# An antibody Fv against a YlxP-like protein from Thermosipho

Target, a YlxP-like protein or possibly one domain of it: MPVSFLEVDIRLFGVFSLKEKRSIVKRLLNDIRKKYNVSIIEYENQNSKELMTIGISFVSLNKSSAFRTQESIIEYLERNFSVENVYKEVYD

Starting Fv: VH: QVQLKESGPGLVAPSQSLSITCTVSGFSLSKYSVHWVRQPPGKGLEWLGMMRPSGRVSYNSALKSRLSISKDNSKSQVFLKMNSLQTDDTAMYYCASESYKGNQILEYWGQGTSVTVSS VL: DIVMTQSPSSLAMSVGQKVTMNCKSSQSVQREYTPVNLLAWYQQKPGQSPKLLIYFASRRESGVPDRFIGSGSGTDFTLTISSVEAEDLADYFCQQNHQNVVTFGGGTKVEIK

Predicted complex (target, then binder):
């Protein structure tokens, strides 16, 4: 049973307060949870207006489906944000 | 200092394949995306596709069936392959990179390499 | 795909005049989560590679003179040169990058008379 882990570093633009940043993060986490069967949190940079680090984990039936879901989530983030770094692993 | 340089064949016969190499310096291909853009003589810019740090590729939908983009992180090289060339594929071919701004903003451009498709 | 339409296709201006060119997208290029529009402007002088001028619709790239002004939101965008100089002879292209696909406008050629 493959287990996936993603860590995604995102740079934010046009965000002027921590209140606004936290609202964006909360909406993103909720939207990802609705679309994917995953565990997701803001992992680091909680007090930064400019940076968001997202941690994501999920299980899959096989490695092929794990890679497809990883790519789908990464594409979702890349479509909506400036992604600086992606770290990904599959534990089997 | 970020630099990109395209290297290509110059002249290619119709129906043959095009291979162009973009050699980058000043950043890692594991950090920033590299894009391919072409410009026919006297015409506008046409986006061909991009290679992401992750290895994921996006293509221009109209050209997707003829395009392949790959990279070698250790050599700091990105490769464009285009099949079934015709004379209207004659263009200047550029590679361009994103920066920390991301978002497919093409901050750095190579000088371009001219490709002529002629028999 | 999002279609980008630039107008006019060409114009000729005297030094010191105000130049205005437009870029229209077939659908919004605004980010879903953040208040940014994914619209860039590039300058291409004769014989040269394109050069980034404006990103996020209105932010000037480092080293770009203050006379270059980007504005607009959603689907309608404008590049203005407040007082054109001889060195501004170039083609100008808008670019959108919403939905992970890059599309350029057809360009506006600026000539100095």
């Amino acid at each position: 049973m493959p287990v996936s882990f993603l860590e995604v570093d995102i740079r934010l633009f046009g965000v002027f307060s921590l209140k606004e940043k936290r609202s964006i993060v909360k909406r993103l986490l909720n939207d990802i949870r609705k679309k994917y069967n995953v565990s997701i949190i803001e992992y680091e940079n909680q007090n930064s207006k400019e940076l968001m680090t997202i941690g994501i984990s999920f299980v899959s039936l096989n490695k092929s489906s794990a890679f497809r879901t990883q790519e789908s989530i990464i594409e979702y983030l890349e479509r909506n944000f400036s992604v600086e770094n992606v770290y990904k692993e599959v534990y089997d | 200092q970020v630099q990109l340089k395209e290297s290509g064949p110059g002249l290619v016969a119709p129906s043959q394949s095009l291979s162009i190499t973009c050699t980058v310096s000043g950043f890692s291909l594991s950090k920033y995306s590299v894009h391919w853009v072409r410009q026919p003589p006297g015409k506008g810019l046409e986006w061909l596709g991009m290679m992401r740090p992750s290895g994921r590729v996006s293509y221009n939908s109209a050209l997707k069936s003829r395009l392949s983009i790959s990279k070698d992180n250790s050599k700091s090289q990105v490769f464009l392959k285009m099949n079934s060339l015709q004379t209207d594929d004659t263009a200047m071919y550029y590679c361009a990179s994103e920066s920390y701004k991301g978002n497919q903003i093409l901050e750095y451009w190579g000088q371009g390499t001219s490709v002529t498709v002629s028999s | 795909d999002i279609v980008m339409t630039q107008s006019p296709s060409s114009l000729a201006m005297s030094v010191g005049q105000k130049v205005t060119m437009n870029c229209k997208s077939s659908q919004s290029v605004q980010r879903e989560y953040t208040p940014v529009n994914l619209l860039a402007w590039y300058q291409q002088k004769p014989g040269q590679s394109p050069k980034l001028l404006i990103y996020f619709a209105s932010r000037r790239e480092s080293g770009v003179p203050d006379r270059f002004i980007g504005s607009g939101s959603g689907t309608d965008f404008t590049l203005t040169i407040s007082s054109v100089e001889a060195e501004d002879l170039a083609d100008y292209f808008c670019q959108q990058n919403h939905q992970n696909v890059v599309t350029f406008g057809g360009g506006t050629k600026v000539e100095i008379k």

The site included helical residues from E20 to D31 and from E71 to N80, loops at L12–F16 and F81–S82, and strand residues R11, E84 and V86. Target residues appear bare, while H: and L: mark the antibody's heavy and light chains, each numbered sequentially. Every complex was modeled, so both structures and binding outcomes are predictions rather than measurements.

## The heavy chain at F13 and E78

The first mutant was H:Y100Q/H:N103Y, in CDR-H3. H:Y100 had rested against R11 and F13, while H:N103 grazed F13, F81 and S82. Predicted binding was essentially unchanged, and the starting design stayed. H:Q100 barely reached F13, but H:Y103 packed against it and hydrogen-bonded to its backbone, so one tyrosine may have compensated for the other.

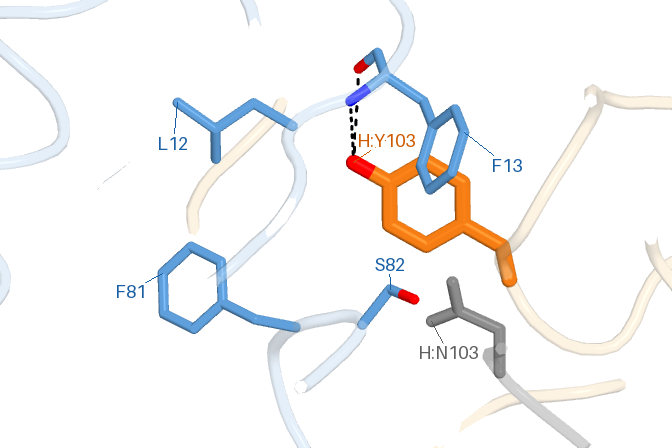
H:N103Y beside F13, F81 and S82, with the old side chain in gray, the new one in orange and target residues in blue. Only one of the repeated predictions is pictured each time, with dashes for its possible hydrogen bonds; the text counts only contacts that most of the models share.

H:R52L/H:N103P replaced a CDR-H2 arginine salt-bridged to E78 and that same loosely placed asparagine. Computed binding went up, and both changes were kept. Neither new residue made much contact, but H:S54 and L:N100 gained hydrogen bonds to E78, and L:Q99 met R79. The smaller leucine or stiffer proline may have helped these neighbors settle.

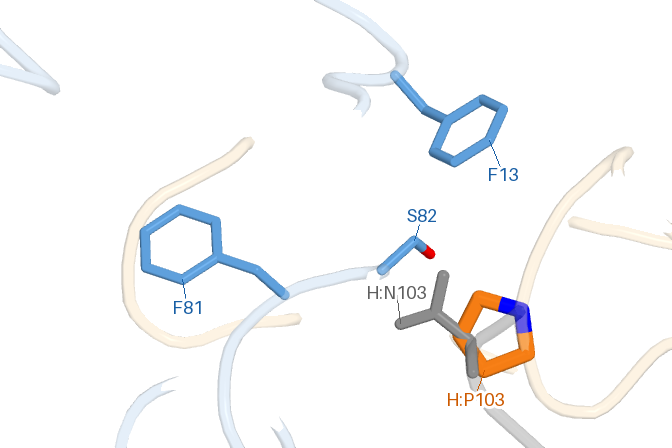
H:N103P near F13, F81 and S82.

## CDR-L1 at R27 and N80

In L:R31K/L:E32D, the original arginine had hydrogen-bonded to the N80 backbone and lain against N80 and F81; the glutamate had a salt bridge and backbone hydrogen bond with R27. Predicted affinity was far lower. L:K31 only brushed the target, and the shorter L:D32 kept just the backbone bond. Preserving charge evidently did not preserve geometry.

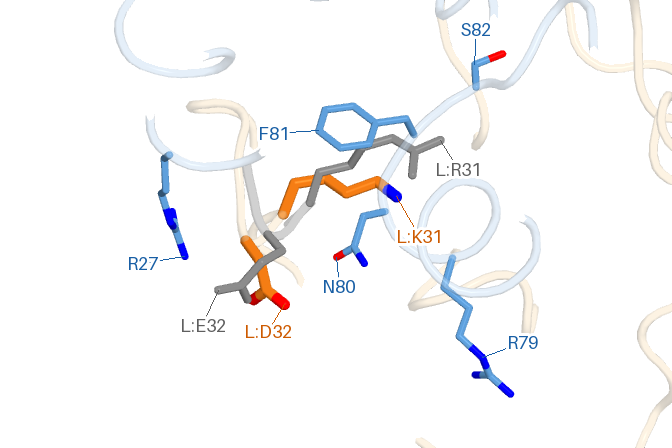
L:R31K/L:E32D with R27, N80 and F81.

L:R31N changed only the arginine at N80 and F81. It outperformed the best design so far in silico and was carried forward. Asparagine retained the hydrogen bond to the N80 backbone, although the packing and L:E32's salt bridge disappeared. That bond may be what matters here, but the contacts do not explain the gain.

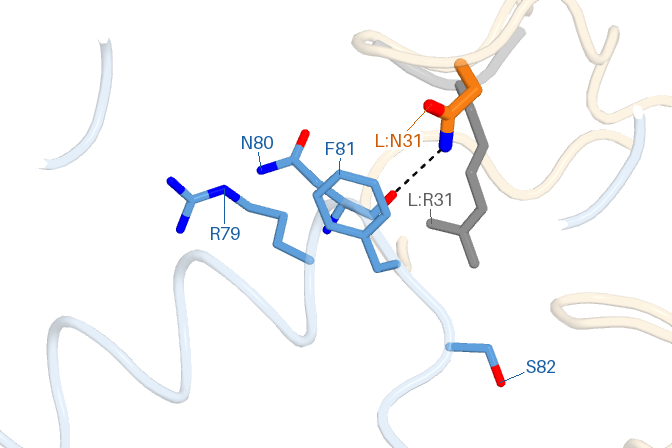
L:R31N beside N80 and F81.

## The light chain from F13 to R79

L:P35R/L:F56T/L:Q99D altered a proline against G14 and E20, a phenylalanine against F13, and a glutamine that lay on R79 and hydrogen-bonded to N80. Predicted binding was reduced. L:R35 and L:T56 made no lasting contact, and a new salt bridge from L:D99 to R79 apparently could not offset the lost packing.

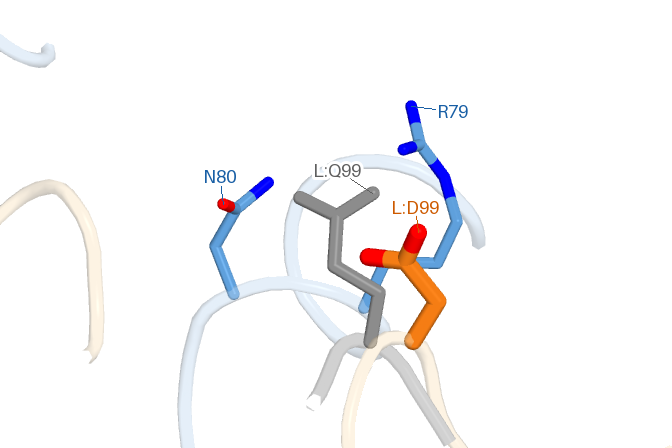
L:Q99D with R79 and N80.

L:R59F replaced a CDR-L2 arginine that skimmed G14 and F16. The calculation showed no clear preference, so arginine stayed. The new ring packed against F16, a contact perhaps too peripheral to matter.

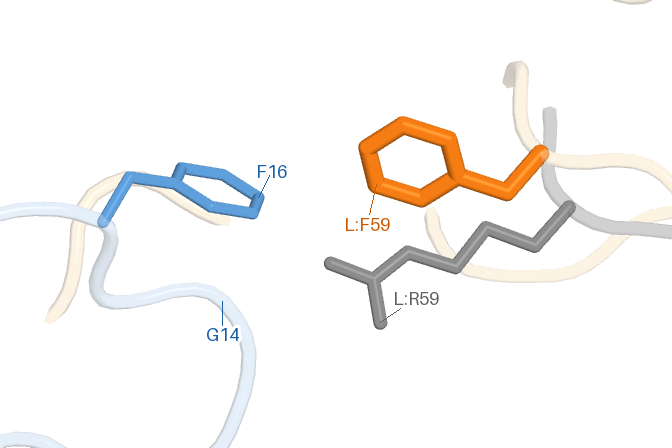
L:R59F near G14 and F16.

L:Y33L/L:Q99W changed the glutamine at R79 and N80, along with a tyrosine nestled among R27, L28, D31, Y76, N80 and F81 and hydrogen-bonded to D31 and Y76. Computed binding went down sharply. Leucine retained most of the packing but neither of those bonds, while tryptophan lay on R79 without bonding to N80. Greasy contact probably could not replace these polar interactions.

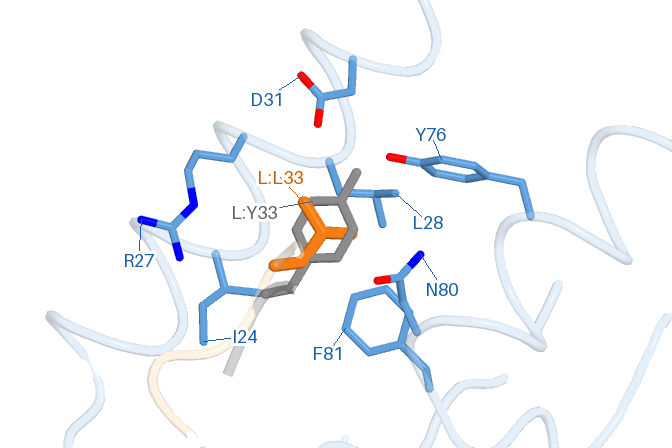
L:Y33L among R27, L28, D31, Y76, N80 and F81.

H:K101I/L:V36F exchanged a lysine that scarcely touched F13 and a valine packed against it. The calculation strongly disfavored this mutant. H:I101 remained marginal, and L:F36 reached both F13 and G14, but L:T34 and L:P35 lost their contacts with V15 and G14. The larger ring may have pushed CDR-L1 out of place.

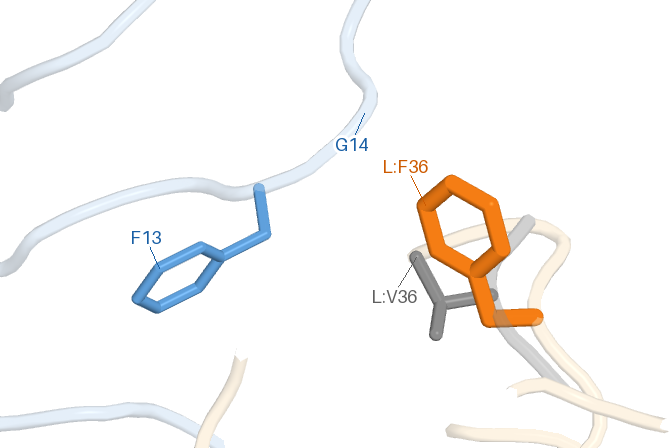
L:V36F beside F13 and G14.

H:P103Y/L:Y33K/L:T34P replaced the proline now resting on F13 and S82, the tyrosine bonded to D31 and Y76, and a threonine against V15 and I24. It underperformed badly in silico. The model could not place the complex reliably, so no new contacts could be read. Losing the tyrosine or constraining CDR-L1 with proline were both plausible causes.

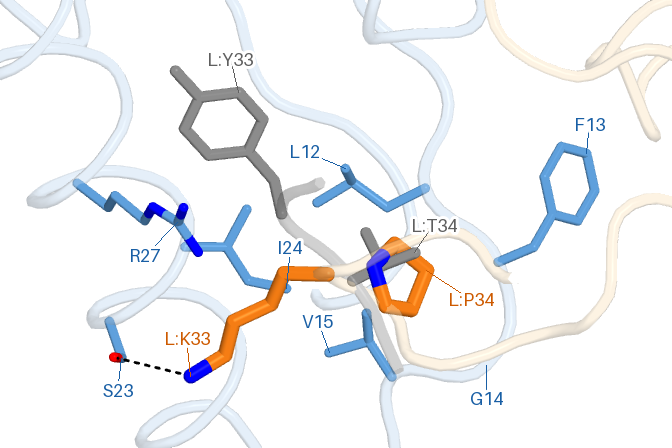
L:Y33K/L:T34P with F13, V15, I24 and R27.

## CDR-H2 and CDR-L3 along the E78 helix

H:R56N removed an arginine that formed salt bridges with E71 and E78 and lay against E75. Predicted affinity was about the same, and the change was not adopted. Asparagine hydrogen-bonded to E78, suggesting that a neutral donor could stand in for the charge.

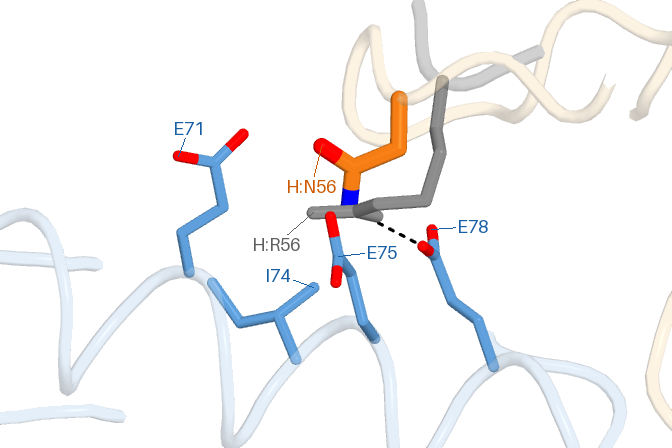
H:R56N with E71, E75 and E78.

H:L52R/H:P103Q restored the original arginine where leucine now packed on E78, and replaced the proline at F13 and S82. Computed binding went down. The salt bridge to E78 returned, but H:S54 lost its hydrogen bond there, and H:Q103 only grazed F81 and S82. Arginine may have competed with serine for E78, though losing proline could equally have been responsible.

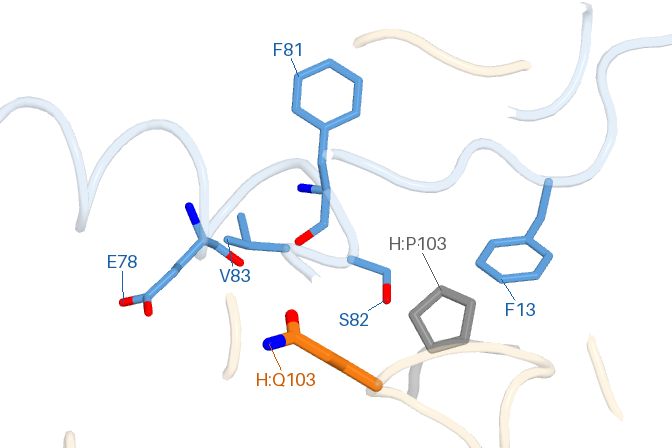
H:P103Q near F13, F81 and S82.

L:N100F replaced an asparagine hydrogen-bonded to the E78 backbone. Predicted binding was reduced. Phenylalanine packed on E78 and R79, but that bond vanished, as did the one from L:Q99 to N80. This stretch seemed to reward polar partners over bulk.

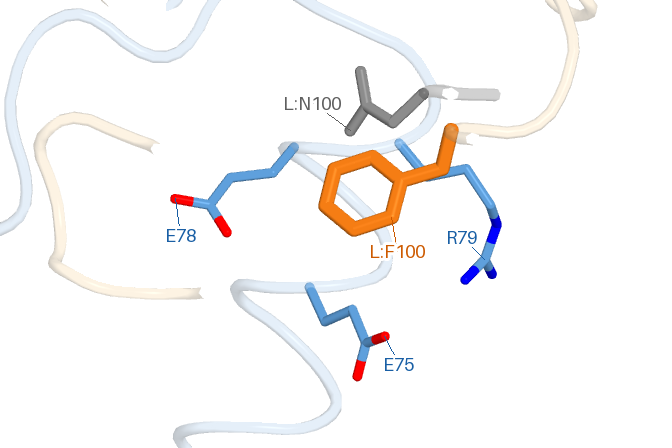
L:N100F beside E78 and R79.

## CDR-L1 and the heavy-chain loops

L:P35W put a large ring in place of the proline against G14 and E20. Computed binding held about level, and proline stayed. Tryptophan merely brushed R27, while L:Y33 gained a backbone hydrogen bond there. The proline's own contacts therefore looked dispensable.

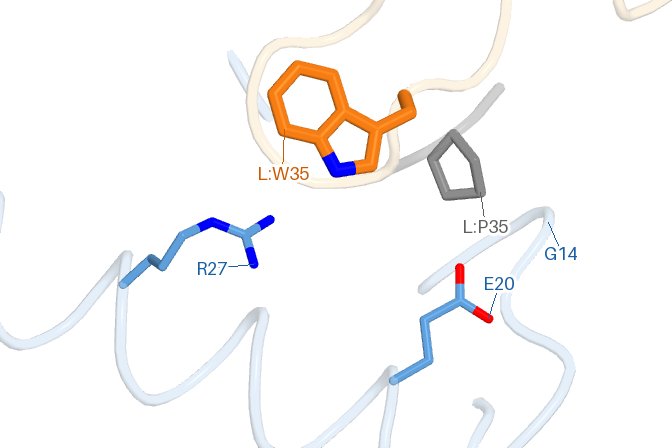
L:P35W with G14, E20 and R27.

H:R56Y/L:E32Y replaced the arginine bridging E71 and E78 and the glutamate that bonded to R27 through the backbone and touched N80. Predicted affinity was lower. H:Y56 only packed on E75, and L:Y32 kept just the backbone bond. Losing the polar link to the acidic helix was one likely cost.

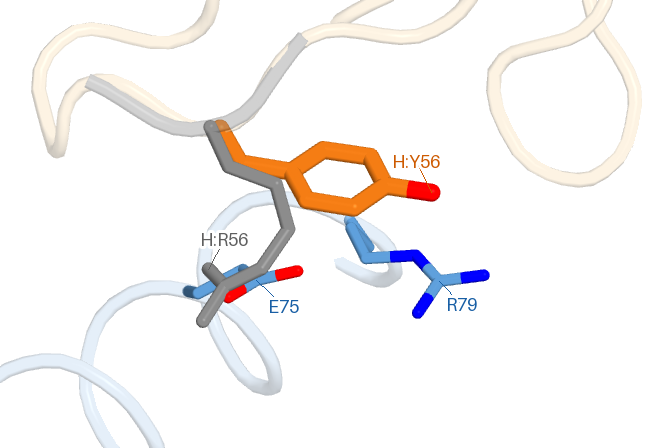
H:R56Y near E75 and R79, with the old binder laid onto the new pose.

H:K101E/L:Y33W reversed the charge of the lysine skimming F13 and enlarged the tyrosine bonded to D31 and Y76. The mutant fell far behind in silico. H:E101 still hardly touched F13; tryptophan hydrogen-bonded to N80 but lost D31 and Y76 altogether. The missing hydroxyl was a likely culprit, although both mutants that changed H:K101 also fared very poorly.

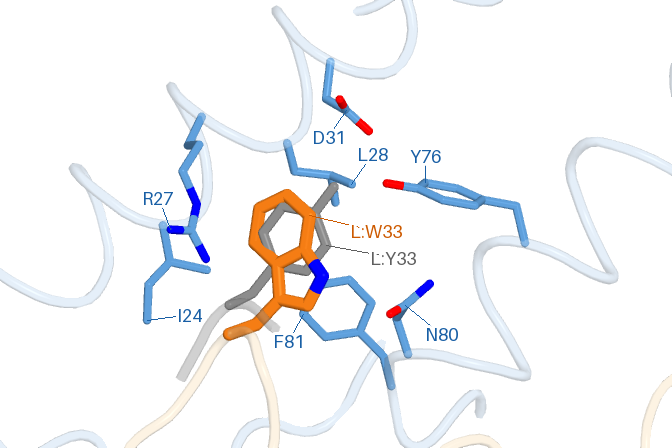
L:Y33W among R27, L28, D31, Y76, N80 and F81.

H:S54T/H:Q104Y/H:I105A changed the serine hydrogen-bonded to E78 and two CDR-H3 residues with no stable target contact. Predicted binding was improved, and all three were kept. Threonine preserved the bond and added packing on E78, H:Y104 hydrogen-bonded to the S82 backbone, and H:A105 stayed clear of the target. H:Y100 also gained a bond to R11. Extending the polar network probably helped, though no change was tested alone.

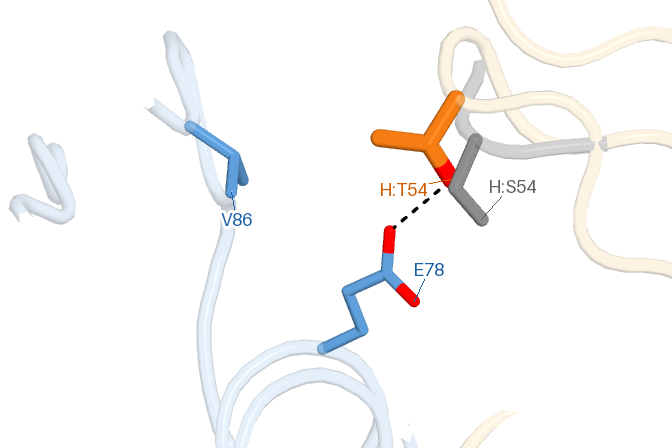
H:S54T with E78 and V86.

## The acidic helix and F13

H:R56Y was then tried by itself. The arginine had salt bridges to E71 and E78, a hydrogen bond to the E71 backbone and contact with E75. The calculation disfavored the change. Tyrosine lay against E75 and E78 but bonded to neither, unlike the tolerated asparagine, which suggested that this position needed a well-placed polar group.

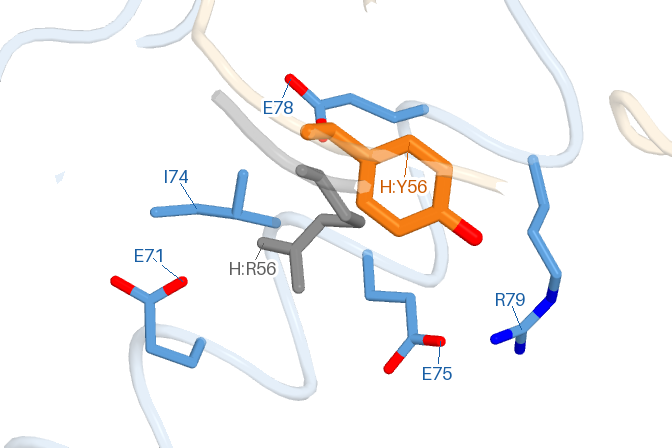
H:R56Y with E71, E75 and E78.

H:R56I/L:F56V replaced the same arginine and the phenylalanine against F13. Computed binding went down. Isoleucine packed on I74 and E75, and valine still touched F13. A nonpolar side chain could not satisfy the glutamates, a plausible cost, although the smaller valine may have contributed.

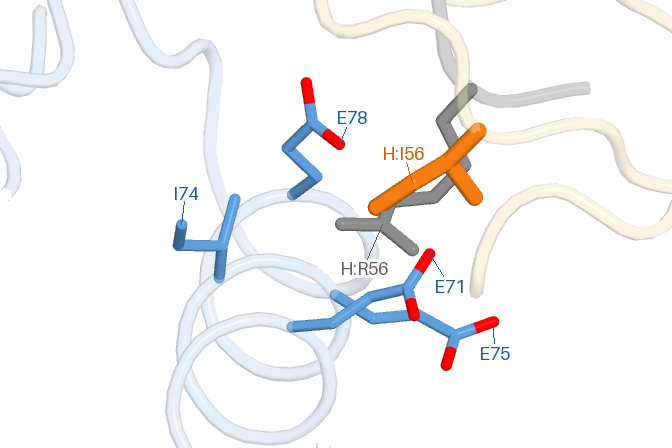
H:R56I with E71, I74, E75 and E78.

## The complete interface

The best design overall carried H:R52L/H:S54T/H:N103P/H:Q104Y/H:I105A/L:R31N. Its interface was modeled with confidence, and its predicted affinity was far higher than that of the starting Fv.

Final Fv: VH: QVQLKESGPGLVAPSQSLSITCTVSGFSLSKYSVHWVRQPPGKGLEWLGMMLPTGRVSYNSALKSRLSISKDNSKSQVFLKMNSLQTDDTAMYYCASESYKGPYALEYWGQGTSVTVSS VL: DIVMTQSPSSLAMSVGQKVTMNCKSSQSVQNEYTPVNLLAWYQQKPGQSPKLLIYFASRRESGVPDRFIGSGSGTDFTLTISSVEAEDLADYFCQQNHQNVVTFGGGTKVEIK

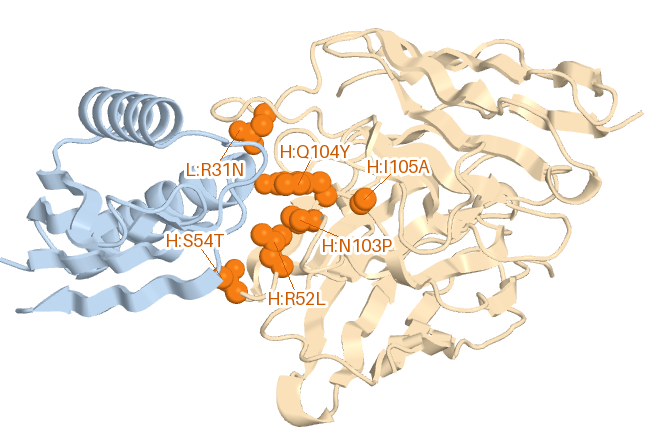
The whole final complex, with the target in pale blue, the binder in pale orange and side chains that differ from the start as orange spheres.

The predictions favored tyrosine at L:Y33, with its ring among R27, L28, N80 and F81 and its hydroxyl available to D31 and Y76. Every mutant lacking it did far worse, though each carried other changes. Along E78–N80, they favored compact hydrogen-bonding side chains at H:T54, L:N31, L:Q99 and L:N100, with leucine at H:L52. Facing the glutamates, H:R56 suited arginine or, where tested, asparagine. Around F13 they favored keeping the nonpolar contacts of H:P103, L:V36 and L:F56, while H:Y100 and H:Y104 supplied hydrogen bonds to R11, E84 and S82.

The calculation generally disfavored trading hydrogen bonds for hydrophobic bulk, and also disfavored mutants that shortened L:E32 or enlarged L:V36. Large rings in place of L:P35 or L:R59 brought no predicted gain, and an added salt bridge was no guarantee of one.